# Interface variants of a minibinder against a NUDIX hydrolase

The target is a NUDIX hydrolase from Micromonosporaceae.

Target sequence: MAVSPYVSTLRAHIGRDLLLLPGAGAVVRDGAGRILLLRRGDDGRWALPAGMIEPGEQPADAIVREIYEETGVVAEVERLAGVGKHVSVYPNGDHCEYLVVWFRCRAVGGEARPDGEESLEVAWFAPGDLPAGLGERARLRIATTESPGGEAWFSPPAGRSGAEVRQ

Starting binder sequence: DKLLNLIRRTRRAIFDFYYLILAKSDKITPEERIELFKEMDKFFQRLKKLYKEYKKAKTEKKKREIAKEARKVMKEANKARKELEKV

Backbone model:
């Protein structure tokens, strides 16, 4: 769905002011280690499955739902892989910042297919054969999921130096 | 918008069933799990159709038809989930 009812309600109160919204993302691998990508309906670019965490949802629930809705794939979450923030500017002029948590996931069922609205194409890619247009944010998230284990990635604090210890 | 809220609640019921199928993976056979996901997918396809109709609905008669089907899907999904809870 292009805009959630929750976001529409917020926009009715604040107009085009900046929204900070919770998001979830995933790197989903099949048994051959291929990575699930979808081609977005809004800009035609390849991207990882992702979407908004809705009121009443835990992040892991949100992401298995988004994976299924966008791609038809049934996935299980293996671990939290990272957290970060990014800005989106939509064609209608809206500005949103997303706080995104992303997960390493594995495919356990379903069949990859586009949803016909938000996704134009869904496909599995070998890690060495990722599409050239895949953005650096997606490539970072993929890299954070190469190991089955490990600590979640985060961007280190900016500007944290000995100056902060003054008082 | 009462009709949009009903569609949203129906979606929640479908995904509550989906989450339970995932949670019960150790308690059911692989074949049972596939059939349950197929059942859930049928609910989801009916919901997708309702949402498309909702976006185009111009008359109160059409809106009432959409609401009736949404409630039916929600009831069926809740029933399927409650049966699975017994496992």
């Amino acid at each position: 769905m292009a805009v959630s009812p929750y976001v529409s309600t917020l926009r009715a109160h604040i107009g085009r002011d900046l929204l900070l919204l919770p998001g979830a993302g995933a790197v989903v691998r099949d048994g051959a280690g291929r990575i699930l990508l979808l081609r977005r309906g809004d800009d035609g670019r390849w991207a990882l499955p992702a979407g908004m965490i809705e009121p009443g949802e835990q992040p892991a629930d949100a992401i298995v739902r988004e994976i299924y809705e966008e791609t038809g794939v049934v996935a299980e979450v293996e671990r939290l892989a990272g957290v970060g923030k990014h800005v989106s500017v939509y064609p209608n002029g809206d500005h949103c910042e997303y706080l995104v948590v992303w997960f390493r996931c594995r495919a356990v069922g379903g069949e990859a297919r586009p949803d016909g609205e938000e996704s134009l194409e869904v496909a599995w890619f070998a890690p060495g054969d990722l599409p050239a247009g895949l953005g650096e944010r997606a490539r970072l998230r993929i890299a954070t999921t190469e190991s089955p284990g490990g600590e979640a990635w985060f961007s280190p604090p900016a500007g944290r130096s000995g100056a902060e210890v003054r008082q | 918008d009462k009709l949009l809220n009903l569609i949203r609640r129906t979606r929640r019921a479908i995904f509550d069933f989906y989450y339970l199928i995932l949670a019960k993976s150790d308690k059911i056979t692989p074949e049972e799990r596939i059939e349950l996901f197929k059942e859930m997918d049928k609910f989801f396809q009916r919901l997708k159709k309702l949402y498309k109709e909702y976006k185009k609905a111009k008359t109160e008669k059409k809106k009432r038809e959409i609401a009736k089907e949404a409630r039916k899907v929600m009831k069926e999904a809740n029933k399927a989930r409650k049966e699975l809870e017994k496992v």

All structures and binding effects described here are computed, not measured.

## The target's N-terminus and the helix around Y68

The first variant is R8→Q + F44→Y. On binder helix 1, R8 has no steady target contact, while F44 on helix 2 lies against target Y68 and E69. The modelled interaction gets much stronger, and both swaps are carried forward. Q8 meets target V3 and P5, Y44 adds target M1, and binder Y51 gains a hydrogen bond to the backbone of target A2. A fuller grip on the target's N-terminus probably explains the gain, though neither swap can be credited alone.

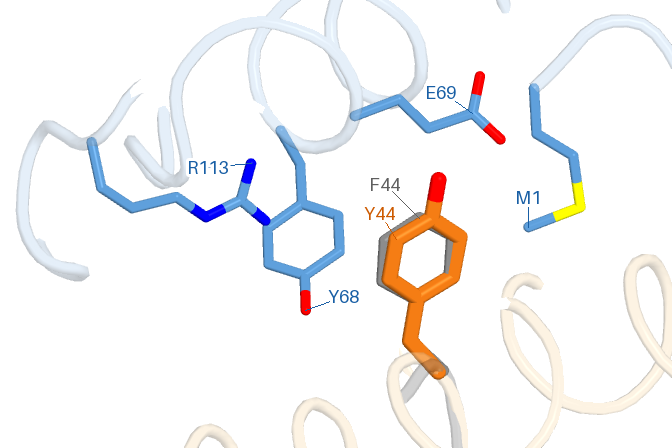
F44→Y beside target M1, Y68, E69 and R113, with the old side chain gray, the new one orange and target residues blue. The close-ups each come from a single predicted structure, whose polar contacts are dashed; the text counts only contacts that most of the models share.

In I7→K + Y19→S + L47→R, I7 has no steady partner and L47 touches target M1. Y19 rests on target D61 and V64 and hydrogen-bonds to the former's backbone. The variant comes out far behind in the prediction. The binder shifts, with S19 hydrogen-bonding to target N92 and R47 pairing with target E117, while several contacts with the target's N-terminus disappear. The new polar contacts apparently cannot replace the lost packing.

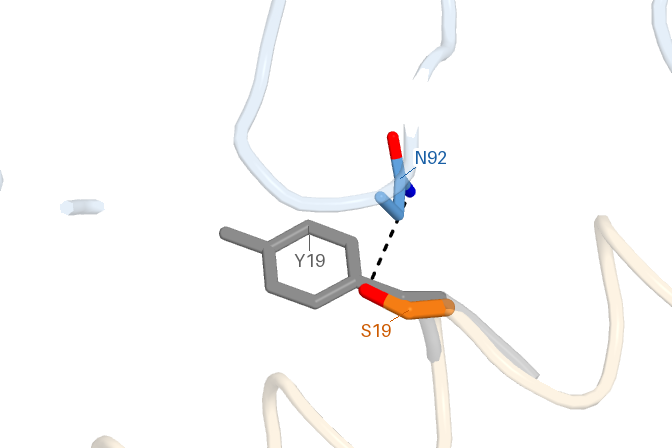
Y19→S near target N92, with the old binder laid onto the new pose.

R11→M + F15→L alters adjacent turns of helix 1. R11 forms salt bridges with target E54 and E69, and F15 covers target R65, Y68 and E69. The predicted effect is strongly negative. No reliable binding arrangement emerges, plausibly because a charge and an aromatic face are removed together.

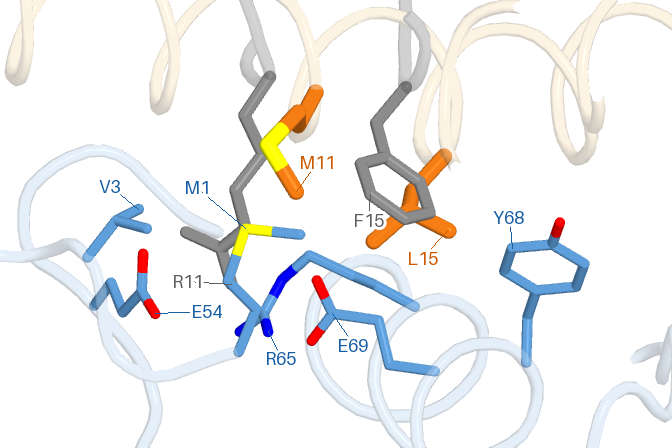
R11→M + F15→L overlaid on the earlier pose, with target E54, R65, Y68 and E69.

L4→I + D41→P replaces a leucine that grazes target V3 and an aspartate that hydrogen-bonds to target Y68. This is a far poorer predicted binder, with no dependable placement. Proline cannot keep that hydrogen bond and may distort helix 2, making it the likelier cause.

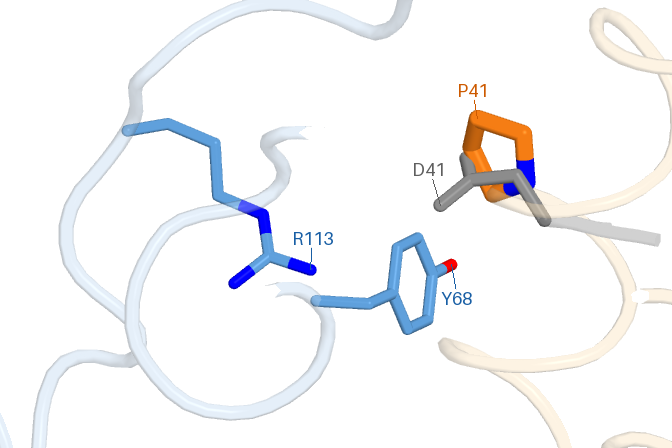
D41→P overlaid on the earlier pose, with target Y68 and R113.

## Around target V64 and Y68

Next is Y18→L + D41→E + A70→L. Y18 spans target V64, Y68 and V74, D41 bonds to target Y68, and A70 on helix 3 has no steady target contact. The combination is predicted to boost binding and becomes the best design so far. L18 keeps only target V74, E41 preserves the hydrogen bond, and L70 stays out of the interface. Binder L22 now reaches target V74, while L4 and I7 meet target P5 and V3, respectively. A smaller residue at 18 may let helix 1 settle better, but the three contributions are not separated.

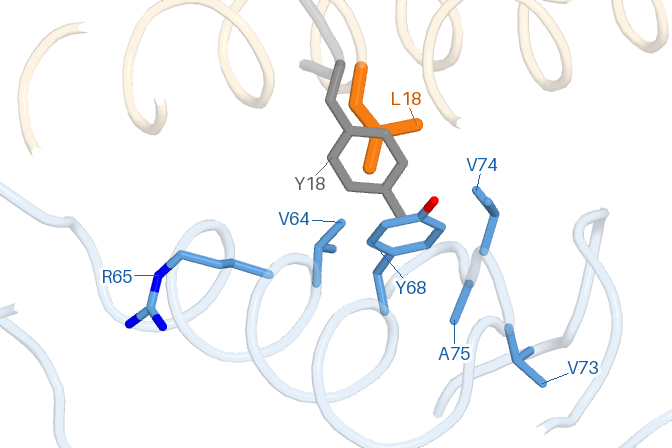
Y18→L among target V64, Y68 and V74.

Y19→F + S25→A changes the tyrosine bonded to the backbone of target D61 and a loop serine that brushes target E76. Predicted binding is essentially unchanged, and the swaps are not kept. F19 still lies against target D61 and V64, suggesting that the tyrosine's hydrogen bond is dispensable.

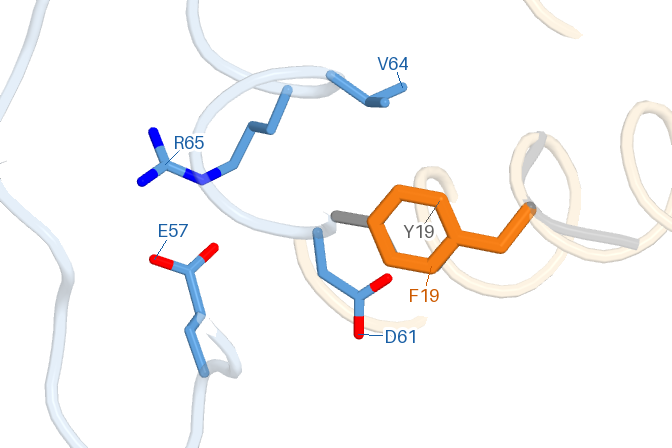
Y19→F beside target E57, D61, V64 and R65.

R11→N + K48→M exchanges the arginine paired with target E54 and E69 and a lysine resting on target M1. The modelled interaction gets much weaker, and the binder's position becomes uncertain. Asparagine is short and neutral, so loss of the salt bridges is a likely reason.

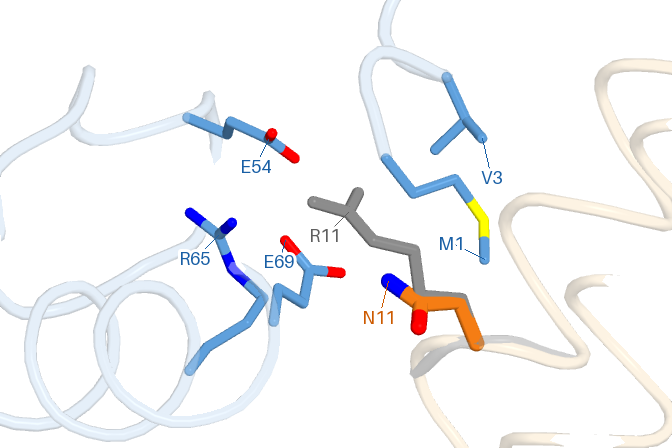
R11→N overlaid on the earlier pose, with target V3, E54, R65 and E69.

E41→K + Y51→F involves two hydrogen bonds, from E41 to target Y68 and from Y51 to the backbone of target A2. The variant comes out about level in the prediction and is not adopted. K41 only skims target Y68, while F51 retains the ring's contacts with target M1 and V3. Neither bond appears essential.

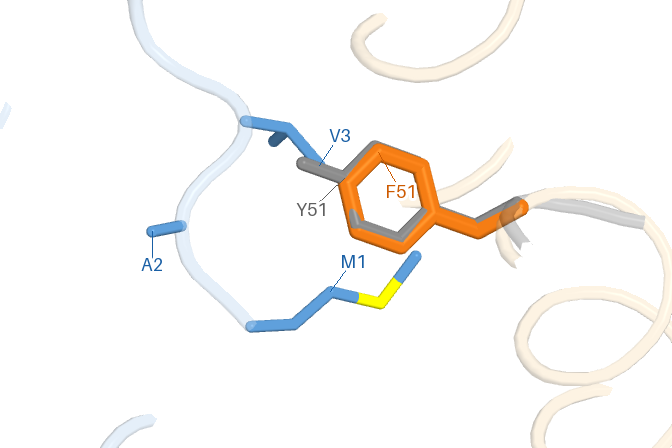
Y51→F beside target M1, A2 and V3.

In Y19→I + R33→M + Y44→W, Y19 sits on target D61 and V64, R33 grazes target V108, and Y44 touches target M1, Y68 and E69. These swaps are predicted to diminish binding. I19 keeps the packing without the hydrogen bond, M33 has no steady partner, and W44 no longer reaches target M1. Tryptophan may fit less well beside the target's N-terminus, although the other swaps could contribute.

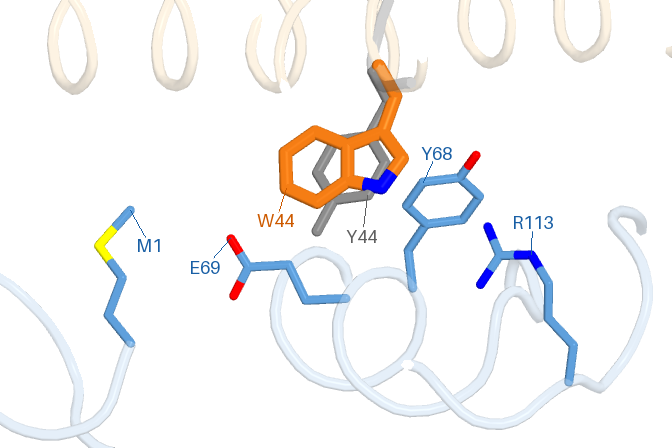
Y44→W with target M1, Y68, E69 and R113.

## The strand surface at target V74 and the acidic pair E54 and E69

L18→M + L22→W replaces the two leucines touching target V74. The variant comes out behind in the prediction. M18 meets target Y68 instead, and W22 covers target V74 and V108, while binder F37 loses target V108 and G109. The bulky indole may compete for surface that F37 already covers.

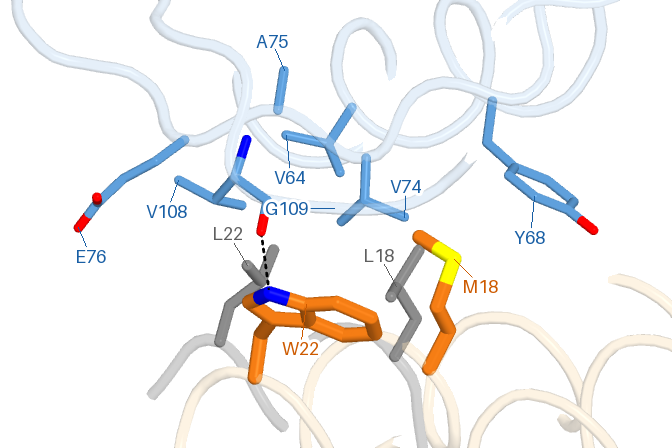
L18→M + L22→W near target Y68, V74, V108 and G109.

R11→D + F15→N + Y19→R runs along one face of helix 1, where R11 pairs with target E54 and E69 and the two rings cover the target helix from D61 to E69. The result is a much poorer predicted binder that cannot be placed reliably. Aspartate would face like charges, and the other swaps remove aromatic packing.

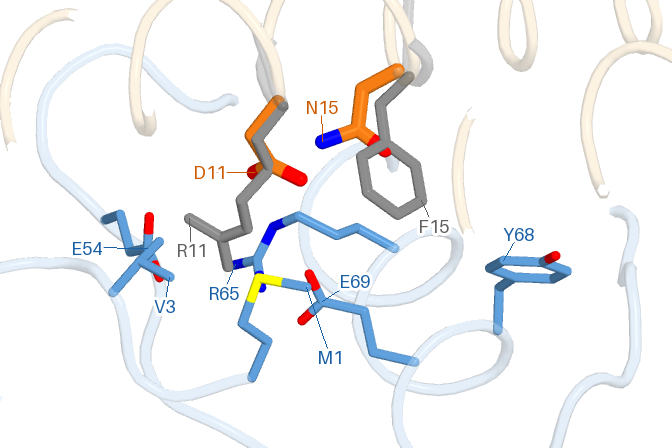
R11→D + F15→N overlaid on the earlier pose, with target E54, R65, Y68 and E69.

R11→E + R33→E + F37→M changes the salt-bridging R11, the R33 that grazes target V108, and the ring lying on target V74, V108 and G109. The predicted effect is large and negative, leaving no trustworthy pose. Repulsion between binder E11 and the target's acidic pair is plausible, perhaps compounded by loss of the ring.

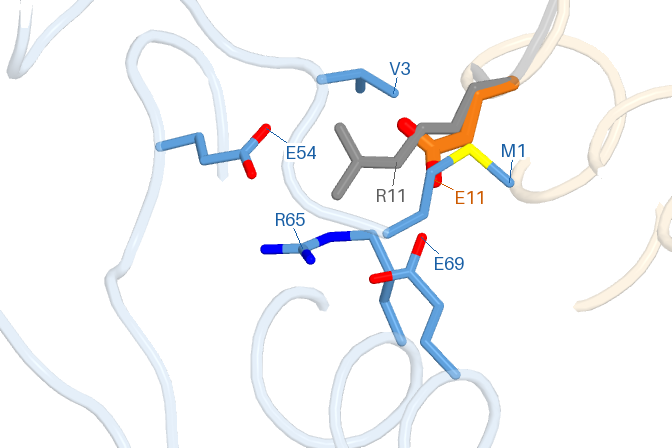
R11→E overlaid on the earlier pose, with target E54, R65 and E69.

On helix 2, F37→W + E41→Y + L47→Y replaces residues that touch target V74, Y68 and M1, respectively. Predicted binding falls far behind that of the best design so far. Three larger side chains might crowd this face, but there is no reliable arrangement to confirm it.

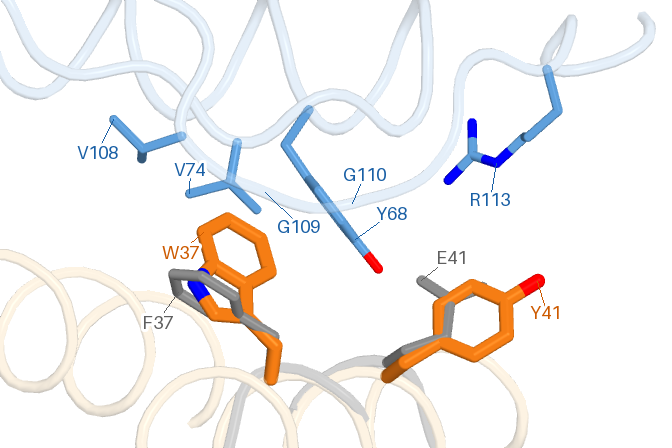
F37→W + E41→Y overlaid on the earlier pose, with target Y68, V74, V108 and G109.

Y19→I + S25→K revisits the tyrosine on target D61 and V64 and the serine near target E76. The modelled interaction stays about as strong, and the best design so far is retained. I19 touches target D61, while binder L18 and L22 take up target V64. K25 forms a salt bridge with target E76 but sits near the like-charged target R106. Gains and losses may cancel, and isoleucine at 19 now looks less likely to explain the earlier decline with M33 and W44.

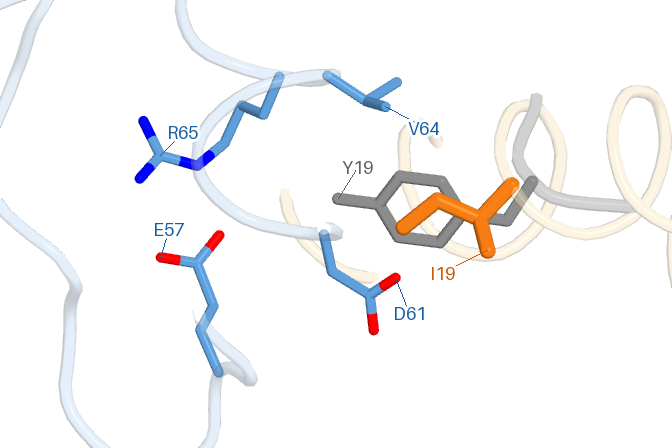
Y19→I beside target E57, D61, V64 and R65.

L18→W + F37→E changes two residues that share target V74, with F37 also reaching target V108 and G109. The pair is predicted to diminish binding sharply, and no convincing complex forms. Glutamate would put a charge on a largely nonpolar patch, and tryptophan may be too large at 18.

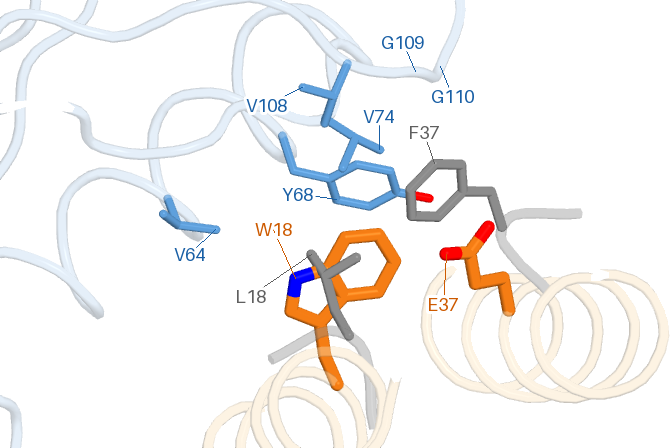
L18→W + F37→E with target V64, Y68, V74 and V108.

## The target's helix and its flanking surfaces

In R12→Y + E41→L + Y44→V, R12 lightly touches target G56, E41 bonds to target Y68, and Y44 lies against target M1, Y68 and E69. The modelled interaction gets far weaker, with the pose unresolved. Valine probably cannot span the surface that tyrosine covers, and it is also a poor helix former.

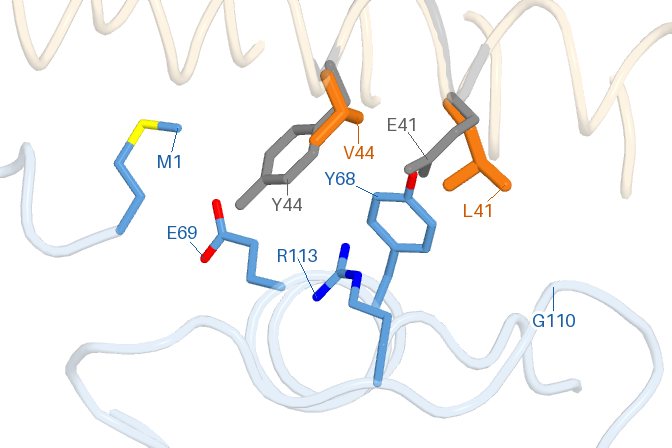
E41→L + Y44→V overlaid on the earlier pose, with target M1, Y68 and E69.

F15→M + L18→Q + L22→Y replaces the ring over target R65, Y68 and E69 and both leucines on target V74. This variant is a far poorer predicted binder, and its placement is uncertain. Because R11 is untouched, the result suggests that its salt bridges need the neighboring hydrophobic packing.

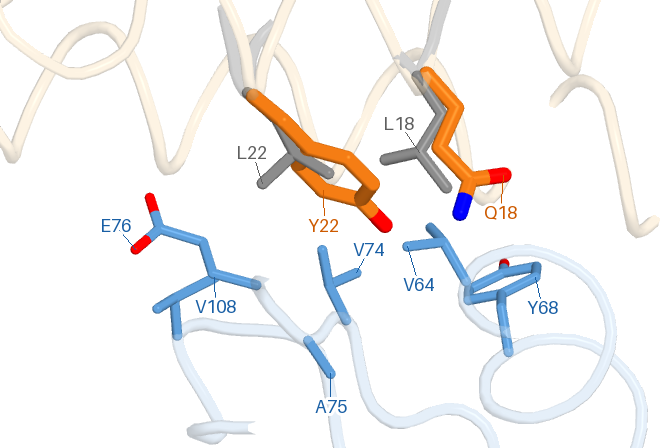
L18→Q + L22→Y overlaid on the earlier pose, with target V64, Y68 and V74.

R11→M + E41→D + K55→F alters three polar contacts: R11 with target E54 and E69, E41 with target Y68, and K55 with target E117. The predicted effect is strongly negative, again without a settled pose. Earlier designs accommodate D41, so removal of the salt bridges at 11 and 55 is the likelier explanation.

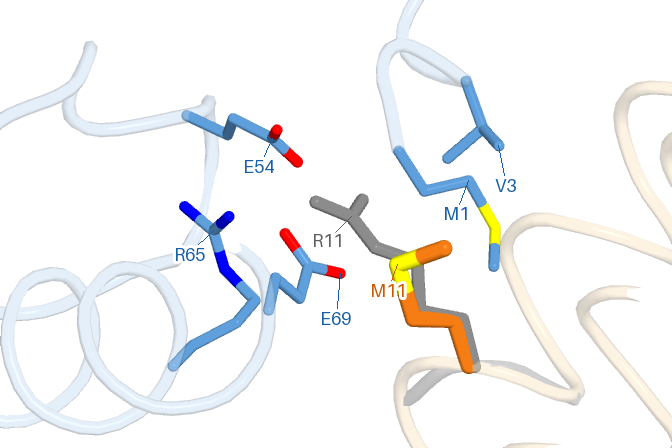
R11→M overlaid on the earlier pose, with target V3, E54, R65 and E69.

## The interface as a whole

The best design overall carries R8→Q + F44→Y together with Y18→L + D41→E + A70→L, and it comes out far ahead of the start in the prediction. Its interface is modelled with confidence.

Final binder sequence: DKLLNLIQRTRRAIFDFLYLILAKSDKITPEERIELFKEMEKFYQRLKKLYKEYKKAKTEKKKREIAKELRKVMKEANKARKELEKV

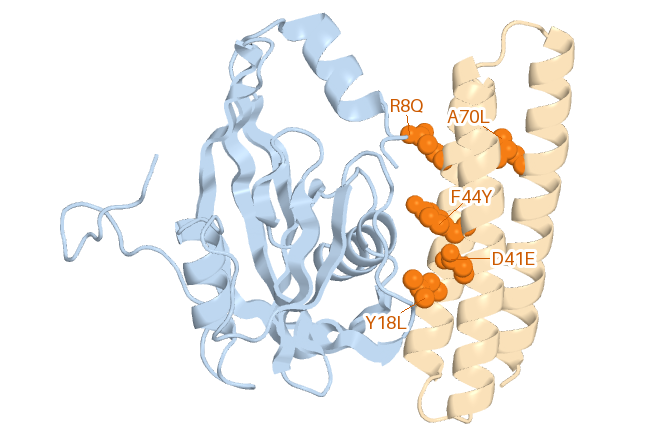
The final complex, with the target pale blue, the binder pale orange and side chains that differ from the start as orange spheres.

The predictions favor a binder that combines a well-placed positive charge with broad packing by helices 1 and 2. Arginine at binder position 11 pairs with target E54 and E69, despite the nearby target R65. Every variant replacing R11, F15 or F37 fares far worse, although always alongside other swaps. Phenylalanine at 15 and tyrosine at 44 suit the helix around target Y68. Leucines at 18 and 22, with phenylalanine at 37, suit the nonpolar surface around target V74.

At the target's N-terminus, the favored design has Q8 bonded to the backbone of target V3, leucine at 47 and an aromatic ring at 51, while K55 pairs with target E117. There is room for phenylalanine or isoleucine at 19, lysine at 41 and phenylalanine at 51, so the hydrogen bonds at these positions seem optional.

The predictions disfavor combinations that neutralize or reverse the charge at 11, remove the rings at 15, 37 or 44, put serine or arginine at 19, or place proline at 41 within helix 2. Extra bulk is also best avoided, since every variant with tryptophan at 18, 22, 37 or 44 is a poorer predicted binder.